Researcher: What surface does the binder cover? The target is a TetR family transcriptional regulator from Duganella.

Target sequence: MTTAPRASYHHGDLCSALILGAQELLVEQGIEAFSLRAVARRAGVSPAAPAYHFGDAAGLLTEVAIRGFNELTRCMMAGTAAGPRSPVERLHAMGQAYIHFAFANPALFHLMFRKEKMRITDALKTSANAAFLHLQATVCEAAGIDEQRIGEDLLASMLAAWSMVHGFAHLALDGQFERFAAPGSLDAFCETYIPRAIGQLRLLTQARPACDQEKNRGS

Starting binder, a 66-residue minibinder: FYDRPDDRELIEAEFRKYVRRYRRTGNPDLLYIAYVLAEEFGFELPEDLRPAAEEVAREYLNRYFR

The two are predicted to dock like this:
């Protein structure tokens, strides 16, 4: 039975209305046109209310970003839990969940990584760290390191993987893949290539002894 | 966003996995993410882990400021 109050929905209705209005403005006008006055007008509240509750635009955008990181974490966790069998398959599912999150939430995705638009609070760091550490722990599991702290080579692999899915999402949302798709088929193109692009990722977990390098095998 | 109850069971399974991995390895990274999941999604962190989890949470925030 889920009779718990919907705190986020009824959490001082005014704060929720301001956050919803901010999200809607981000969808419609982007982050560069964002203003507290526009949010107050959209939410139907006094012009002073956003500053009273959030301090400034950065404070309100920070709350929106926290919700974004929580949703990203939810999507990534659901992806890794839903059915992948091997640690590598879990890592691939996480990468797909990341890109699908961005497609479902483009305005939120564009905000979340604009640290200059936010107040770097403990709450924001906690939410962002959850997503990042889940990725790190999944990479370590896939590499067979028994959940130890990640080493330099594996960290590089993780950063390459994160950069690839992040870049894929941004390029897709910016329309840069339209040149590869038939008109009206961009969504199908992206769904086709998400798993294929992710499948190209490699972990630097297989040692290659330098002394065994056979430079004379040319030919 | 978070009001999708079918996903909650999946996320709780990941949370319990992180707790188990922490107990097996002692890796504080795993305890930290279990702590954050408990706080964000309302899961109950085992009482014996709570003091260590709160200490790790404080350390991780200070680490970022250094």
């Amino acid at each position: 039975m889920t009779t718990a109050p919907r705190a986020s929905y009824h959490h001082g209705d005014l704060c929720s209305a301001l956050i919803l209005g901010a999200q809607e403005l981000l969808v419609e006008q982007g982050i560069e046109a964002f203003s507290l006055r526009a949010v107050a007008r959209r939410a139907g509240v006094s012009p002073a209310a956003p500053a009273y509750h959030f301090g400034d635009a950065a404070g309100l955008l920070t709350e929106v970003a926290i919700r974004g990181f929580n949703e990203l974490t939810r999507c990534m966790m659901a992806g890794t839990a839903a059915g992948p069998r091997s640690p590598v398959e879990r890592l691939h599912a996480m990468g797909q969940a990341y890109i699908h999150f961005a497609f479902a939430n483009p305005a939120l995705f564009h905000l979340m990584f604009r640290k200059e638009k936010m107040r770097i609070t403990d709450a924001l760091k906690t939410s962002a760290n959850a997503a990042f550490l889940h990725l790190q722990a999944t990479v370590c599991e896939a590499a067979g390191i028994d959940e130890q702290r990640i080493g330099e080579d594996l960290l590089a692999s993780m950063l390459a993987a994160w950069s690839m899915v992040h870049g894929f999402a941004h390029l897709a949302l910016d329309g840069q893949f339209e040149r590869f798709a038939a008109p009206g088929s961009l969504d199908a193109f992206c769904e086709t290539y998400i798993p294929r692009a992710i499948g190209q990722l490699r972990l630097l977990t297989q040692a290659r002894p330098a002394c065994d390098q056979e430079k004379n095998r040319g030919s | 966003f978070y009001d999708r109850p079918d996903d909650r069971e999946l996320i709780e399974a990941e949370f319990r996995k992180y707790v188990r991995r922490y107990r097996r390895t002692g890796n504080p990274d795993l305890l930290y993410i279990a702590y954050v999941l408990a706080e964000e999604f309302g899961f109950e962190l085992p009482e014996d882990l709570r003091p260590a989890a709160e200490e790790v949470a404080r350390e991780y925030l200070n680490r970022y400021f250094r």

Modeller: A mostly helical face. The binder's first helix lies over the target's R74, M77 and A81, and its second crosses T126, A130 and L133. All structures and outcomes here are computed, and none is measured.

Researcher: What does F1P/K17I/Y18H do to the binder?

Modeller: Binder F1 touches target R67, K17 sits near the like-charged R90, and Y18 lies against M77, H134 and A137, hydrogen bonding to H134. The variant ranks far worse, with no reliable placement. Losing the tyrosine's reach may contribute.

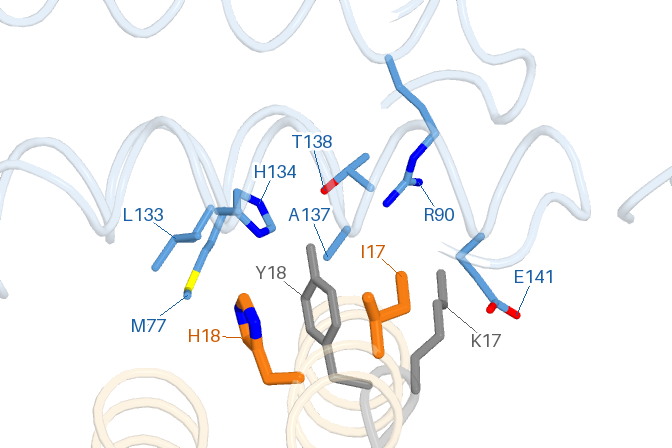
Y18H and K17I near target M77, R90 and H134, with old side chains gray, new ones orange and target residues blue. Throughout, dashed lines are the polar contacts of just the one model drawn; the text counts only contacts that most of the models share.

Researcher: And R4L/L10Y/E14Q?

Modeller: Binder R4 pairs with target E71, L10 covers A78, A81 and A82, and E14 bonds to T80 and R90. Predicted binding is far weaker. The pose is uncertain, but both salt bridges lose their binder charge, and tyrosine may crowd the alanines.

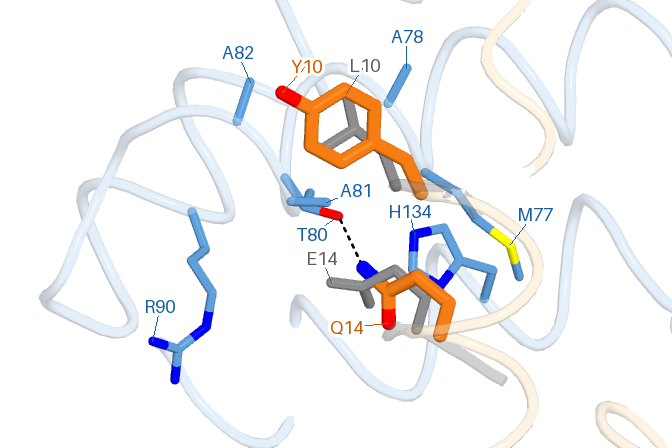
E14Q and L10Y near target A78, T80, A81 and R90.

Researcher: What about E39K/R63N/R66V?

Modeller: None of these binder residues holds a lasting contact. The variant ranks better and becomes the reference. The replacements make no lasting contact either, so the interface doesn't explain the gain.

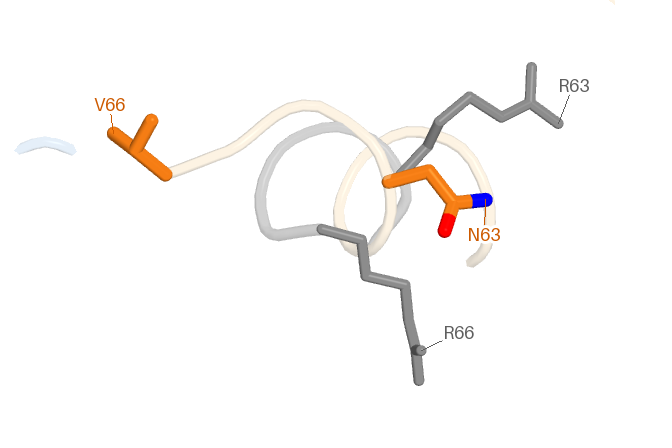
R66V and R63N, old binder overlaid on the new pose, with no target residue close enough to draw.

Researcher: How does F1M/P28Y/F65Q compare?

Modeller: Binder F1 now only grazes target R67, while P28 and F65 have no regular partner. It is inferior by the score. Q65 brushes target K125 and binder R21 trades D146 for E147, but no clear cause emerges.

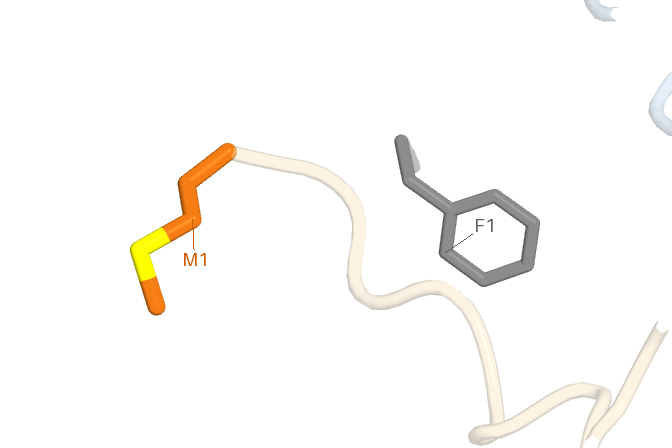
F1M, old binder overlaid on the new pose, with no target residue within drawing range.

Researcher: And Y18N/P28A/V36D?

Modeller: Binder Y18 meets target H134 and A137, V36 rests against T126 and A130, and P28 is free. This ranks far worse, and no dependable pose forms. Removing a ring and putting charge at a packed position could both be costly.

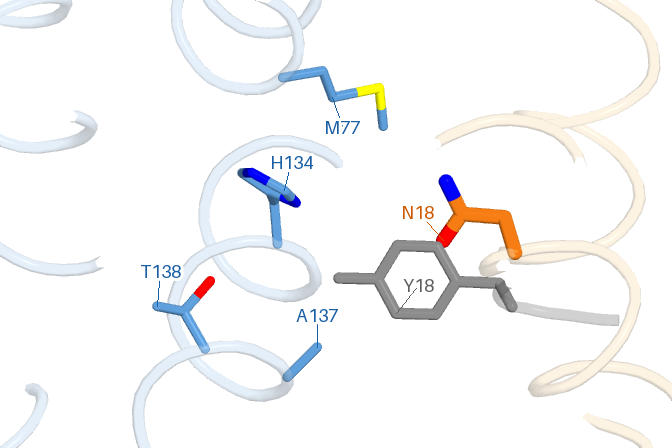
Y18N near target M77, H134, A137 and T138.

Researcher: What happens with F1S/K17R/D29N?

Modeller: Binder F1 grazes target R67, K17 is near R90, and D29 hydrogen bonds to Q136. Predicted binding is stronger, and all three changes carry forward. S1 has no partner, R17 touches target R90 and forms a salt bridge with E141, and N29 meets L133 and bonds to Q148's backbone. Arginine's reach and one less acid beside an acidic loop may both help.

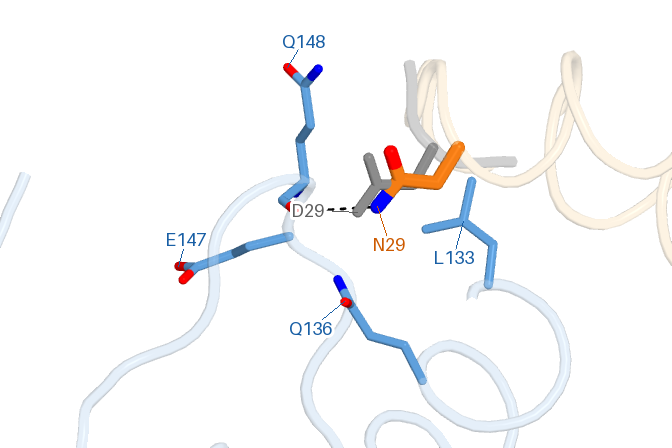
D29N with target L133, Q136, E147 and Q148.

Researcher: And Y18E/L30Y/I33L?

Modeller: Binder Y18 covers target M77, H134 and A137, L30 skims A137 and D146, and I33 touches L133. The variant is predicted to bind more weakly. Y30 bonds to target D146 and L33 adds A130 and H134, but E18 disengages. Those additions apparently cannot replace the ring.

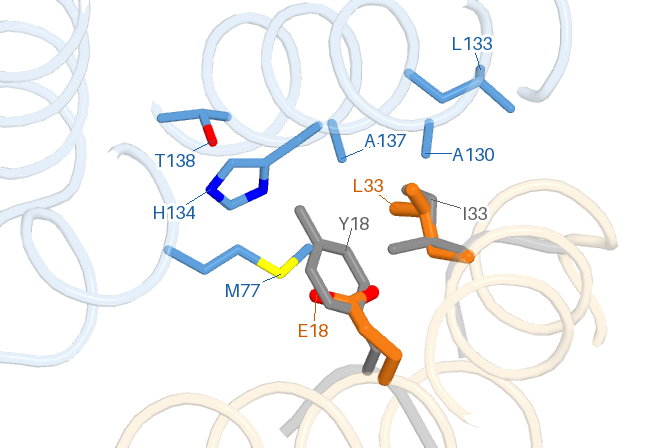
I33L and Y18E near target M77, L133, H134 and A137.

Researcher: What of D7E/E14L/E40L?

Modeller: Binder D7 brushes target R74 and A78, E14 hydrogen bonds to T80, and E40 to N70. It ranks worse. E7 gains a salt bridge with target R74, but the leucines offer only nonpolar contact, so the lost hydrogen bonds probably matter.

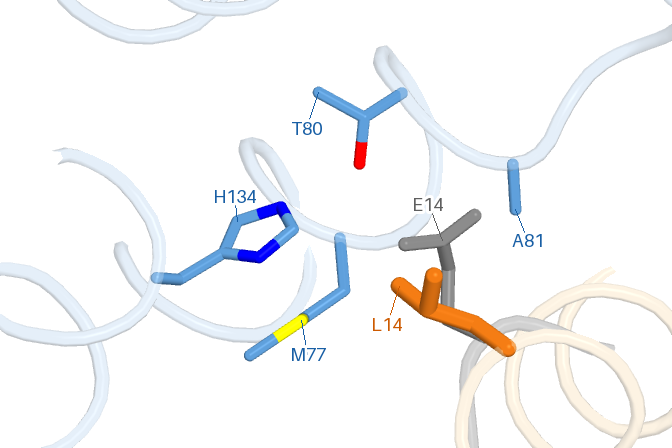
E14L with target M77, T80, A81 and H134.

Researcher: And R21K/L30H/Y64F?

Modeller: Binder R21 bonds to target E141 and A137's backbone, L30 skims A137 and D146, and Y64 grazes K125 and N129. Superior by the score, this becomes the reference. K21 keeps the E141 salt bridge, H30 bonds to target E147, and F64 nestles among K115, I120, L124, K125 and A128. Without a hydroxyl, the ring plausibly suits that largely nonpolar patch.

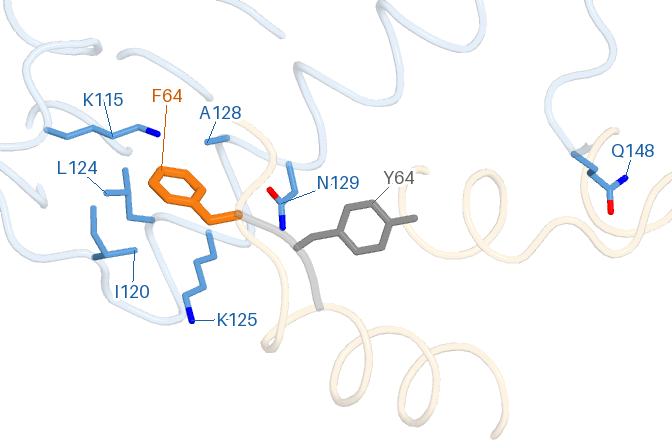
Y64F with target K115, I120, L124, K125 and A128.

Researcher: How about L10I/E40Q/F65P?

Modeller: Binder L10 covers target A78 and A81, and E40 bonds to N70. F65 now lies against N129, F132 and L133, its backbone bonding to N129. Predicted binding is much weaker. Q40 keeps its bond, I10 loses A81, and P65 detaches. Proline lacks both the aromatic ring and a backbone NH, making it the likeliest cause.

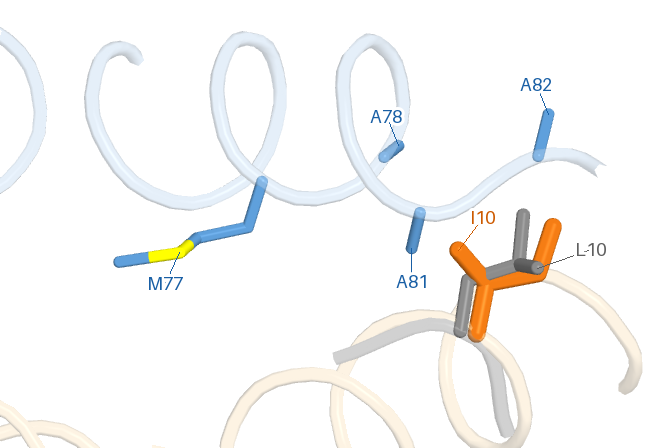
L10I near target M77, A78, A81 and A82.

Researcher: And R4L/I11T/R17W?

Modeller: Binder R4 grazes target R74, I11 contacts R74, M77 and A78, and R17 touches R90 and pairs with E141. The variant ranks far worse. L4 still grazes R74, T11 retains only M77, and W17 hardly reaches either partner. Lost packing and a lost salt bridge may add up.

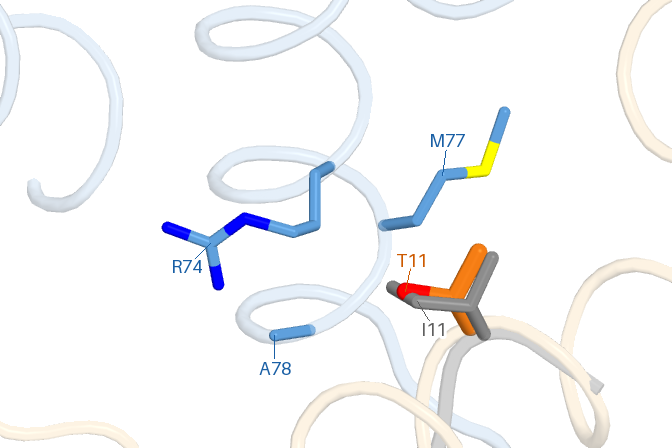
I11T with target R74, M77 and A78.

Researcher: What does L10A/F64Y/F65L give?

Modeller: Binder L10 covers target A78 and A81, F64 occupies the I120 patch, and F65 meets N129, F132 and L133. It is predicted to bind more weakly. A10 loses A81, Y64 merely brushes N129, and L65 shifts to K125. The tail seems to need its phenylalanines to stay seated.

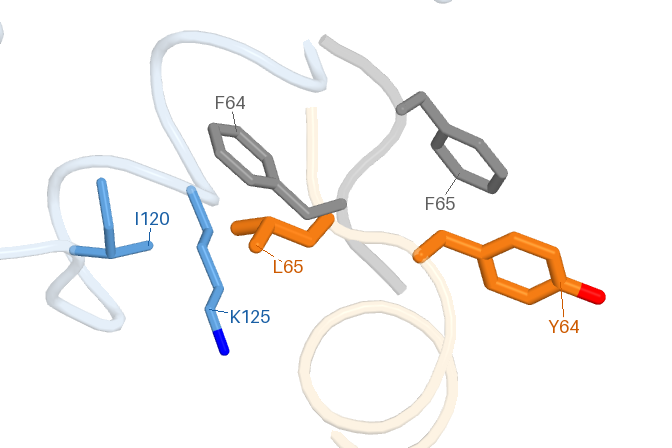
F64Y and F65L near target I120 and K125, old binder overlaid on the new pose.

Researcher: And I11A/A13F/N27H?

Modeller: Binder I11 contacts target R74, M77 and A78, A13 skims A81, and N27 touches Q148. This is far inferior by the score. A11 scarcely reaches M77, F13 finds no partner, and H27 moves to I150. Binder E14 and R17 also lose packing, suggesting that shrinking position 11 loosens the helix's fit.

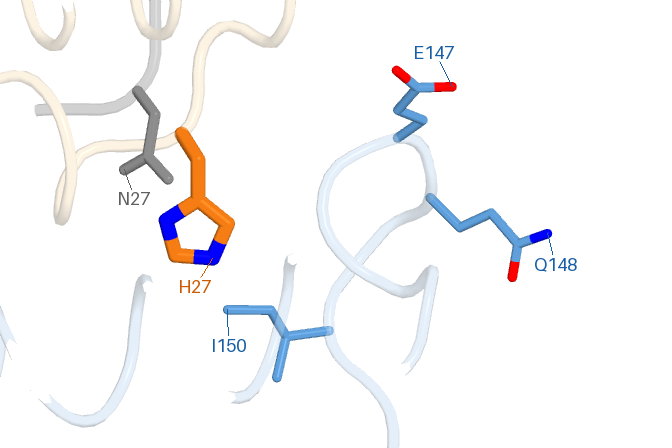
N27H near target E147, Q148 and I150.

Researcher: What about Y32F/Y35W/V36A?

Modeller: Binder Y32 lies against target N129 and L133 and bonds to T126's backbone, Y35 is free, and V36 meets T126 and A130. The variant is predicted to bind more tightly and becomes the reference. F32 keeps the packing, W35 reaches T126, and A36 recedes. Binder L61 gains target K125 and T126, and V66 gains F132. The reshaped helix may let the tail settle closer, though no change is isolated.

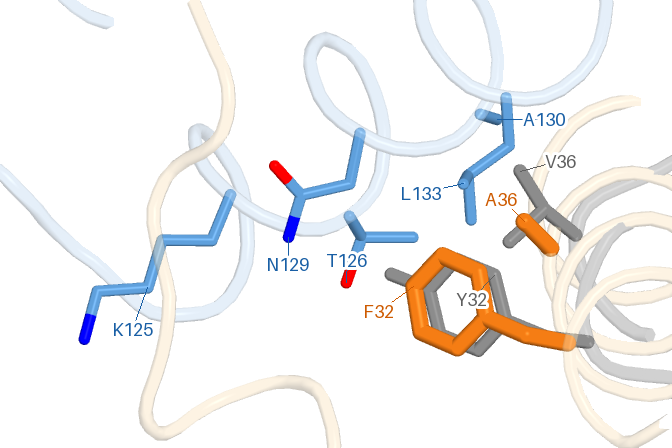
Y32F and V36A near target T126, N129, A130 and L133.

Researcher: And E14D/E40L/F65Y?

Modeller: Binder E14 bonds to target T80, R90 and A81's backbone, E40 bonds to N70, and F65 meets N129, F132 and L133. Predicted binding is weaker. D14 touches only M77, L40 loses the hydrogen bond, and Y65 moves to K115. Aspartate seems too short, and the hydroxyl may displace the ring.

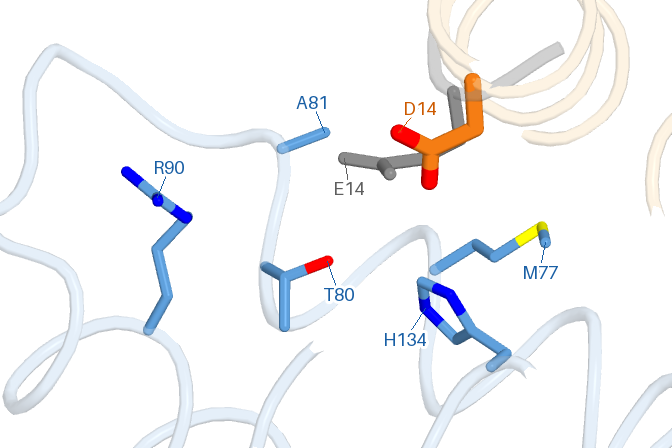
E14D with target M77, T80, A81 and R90.

Researcher: How does L10I/N27D/F65W fare?

Modeller: Binder L10 covers target A78 and A81, N27 touches Q148, and F65 sits by N129, F132 and L133. It ranks worse. I10 keeps both contacts, but D27 brings negative charge near target E147, and W65 retains only N129. Repulsion and an oversized ring are both plausible reasons.

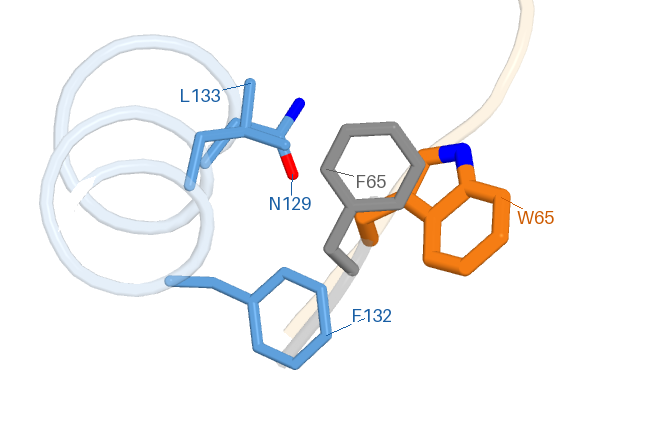
F65W with target N129, F132 and L133.

Researcher: And L10I/E14T/H30R?

Modeller: Binder L10 covers the same alanines, E14 bonds to target T80, A81 and R90, and H30 to E147. The result is inferior by the score. I10 holds its contacts and R30 pairs with target D146, but T14 keeps only M77. Losing glutamate's polar network probably outweighs the new salt bridge.

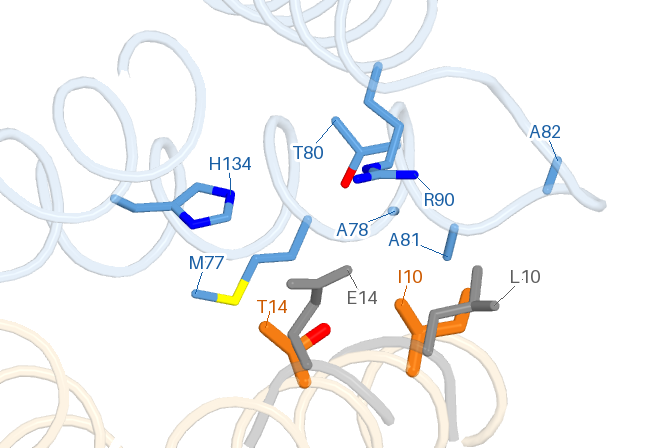
E14T and L10I near target A78, T80, A81 and R90.

Researcher: What happens with F32Q/A36G/L61R?

Modeller: Binder F32 lies against target N129 and L133, A36 skims T126 and A130, and L61 contacts D122, K125 and T126. Predicted binding is far weaker. Q32 keeps only L133, G36 has no partner, and R61 keeps only D122. Nonpolar coverage shrinks, and glycine may destabilize the helix.

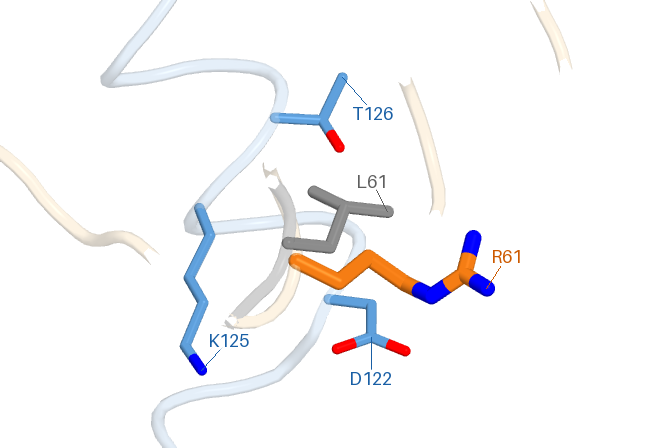
L61R with target D122, K125 and T126.

Researcher: Which design is best overall?

Modeller: The one combining E39K/R63N/R66V, F1S/K17R/D29N, R21K/L30H/Y64F and Y32F/Y35W/V36A. It ranks far better than the start, with a confidently predicted interface.

Final binder: SYDRPDDRELIEAEFRRYVRKYRRTGNPNHLFIAWALAKEFGFELPEDLRPAAEEVAREYLNNFFV

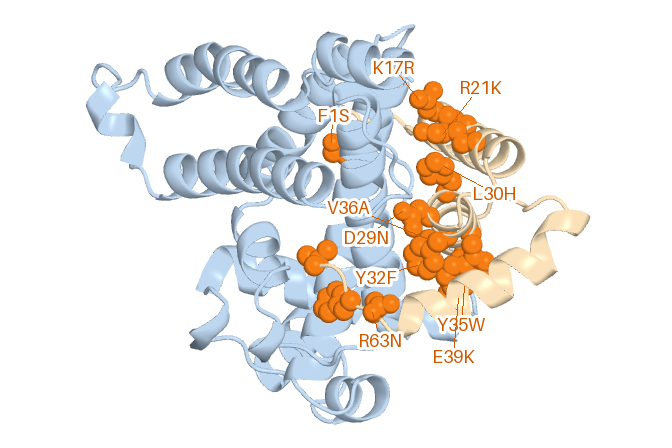
The whole final complex, target pale blue and binder pale orange, with side chains that differ from the start as orange spheres.

Researcher: So what does this target want from a binder?

Modeller: Changes come in groups, so single-position preferences are inferences. The predictions favor sizeable aliphatic side chains at binder positions 10 and 11, over target R74, M77, A78 and A81, and tyrosine at 18 against H134. Glutamate at 14 reaches target T80 and R90, positive residues at 17 and 21 pair with E141, and polar residues at 29 and 30 meet E147. Position 40 suits a hydrogen-bonding partner for N70.

Around target T126, N129 and L133, they favor aromatic rings at binder 32 and 35, alanine at 36 and leucine at 61. The tail adds F64 by target I120 and L124, F65 by F132 and L133, and V66 by F69, F113 and W162.

They argue against shrinking binder 11, 14 or 18, replacing either tail phenylalanine, putting aspartate or glycine at 36, or adding negative charge beside target E147.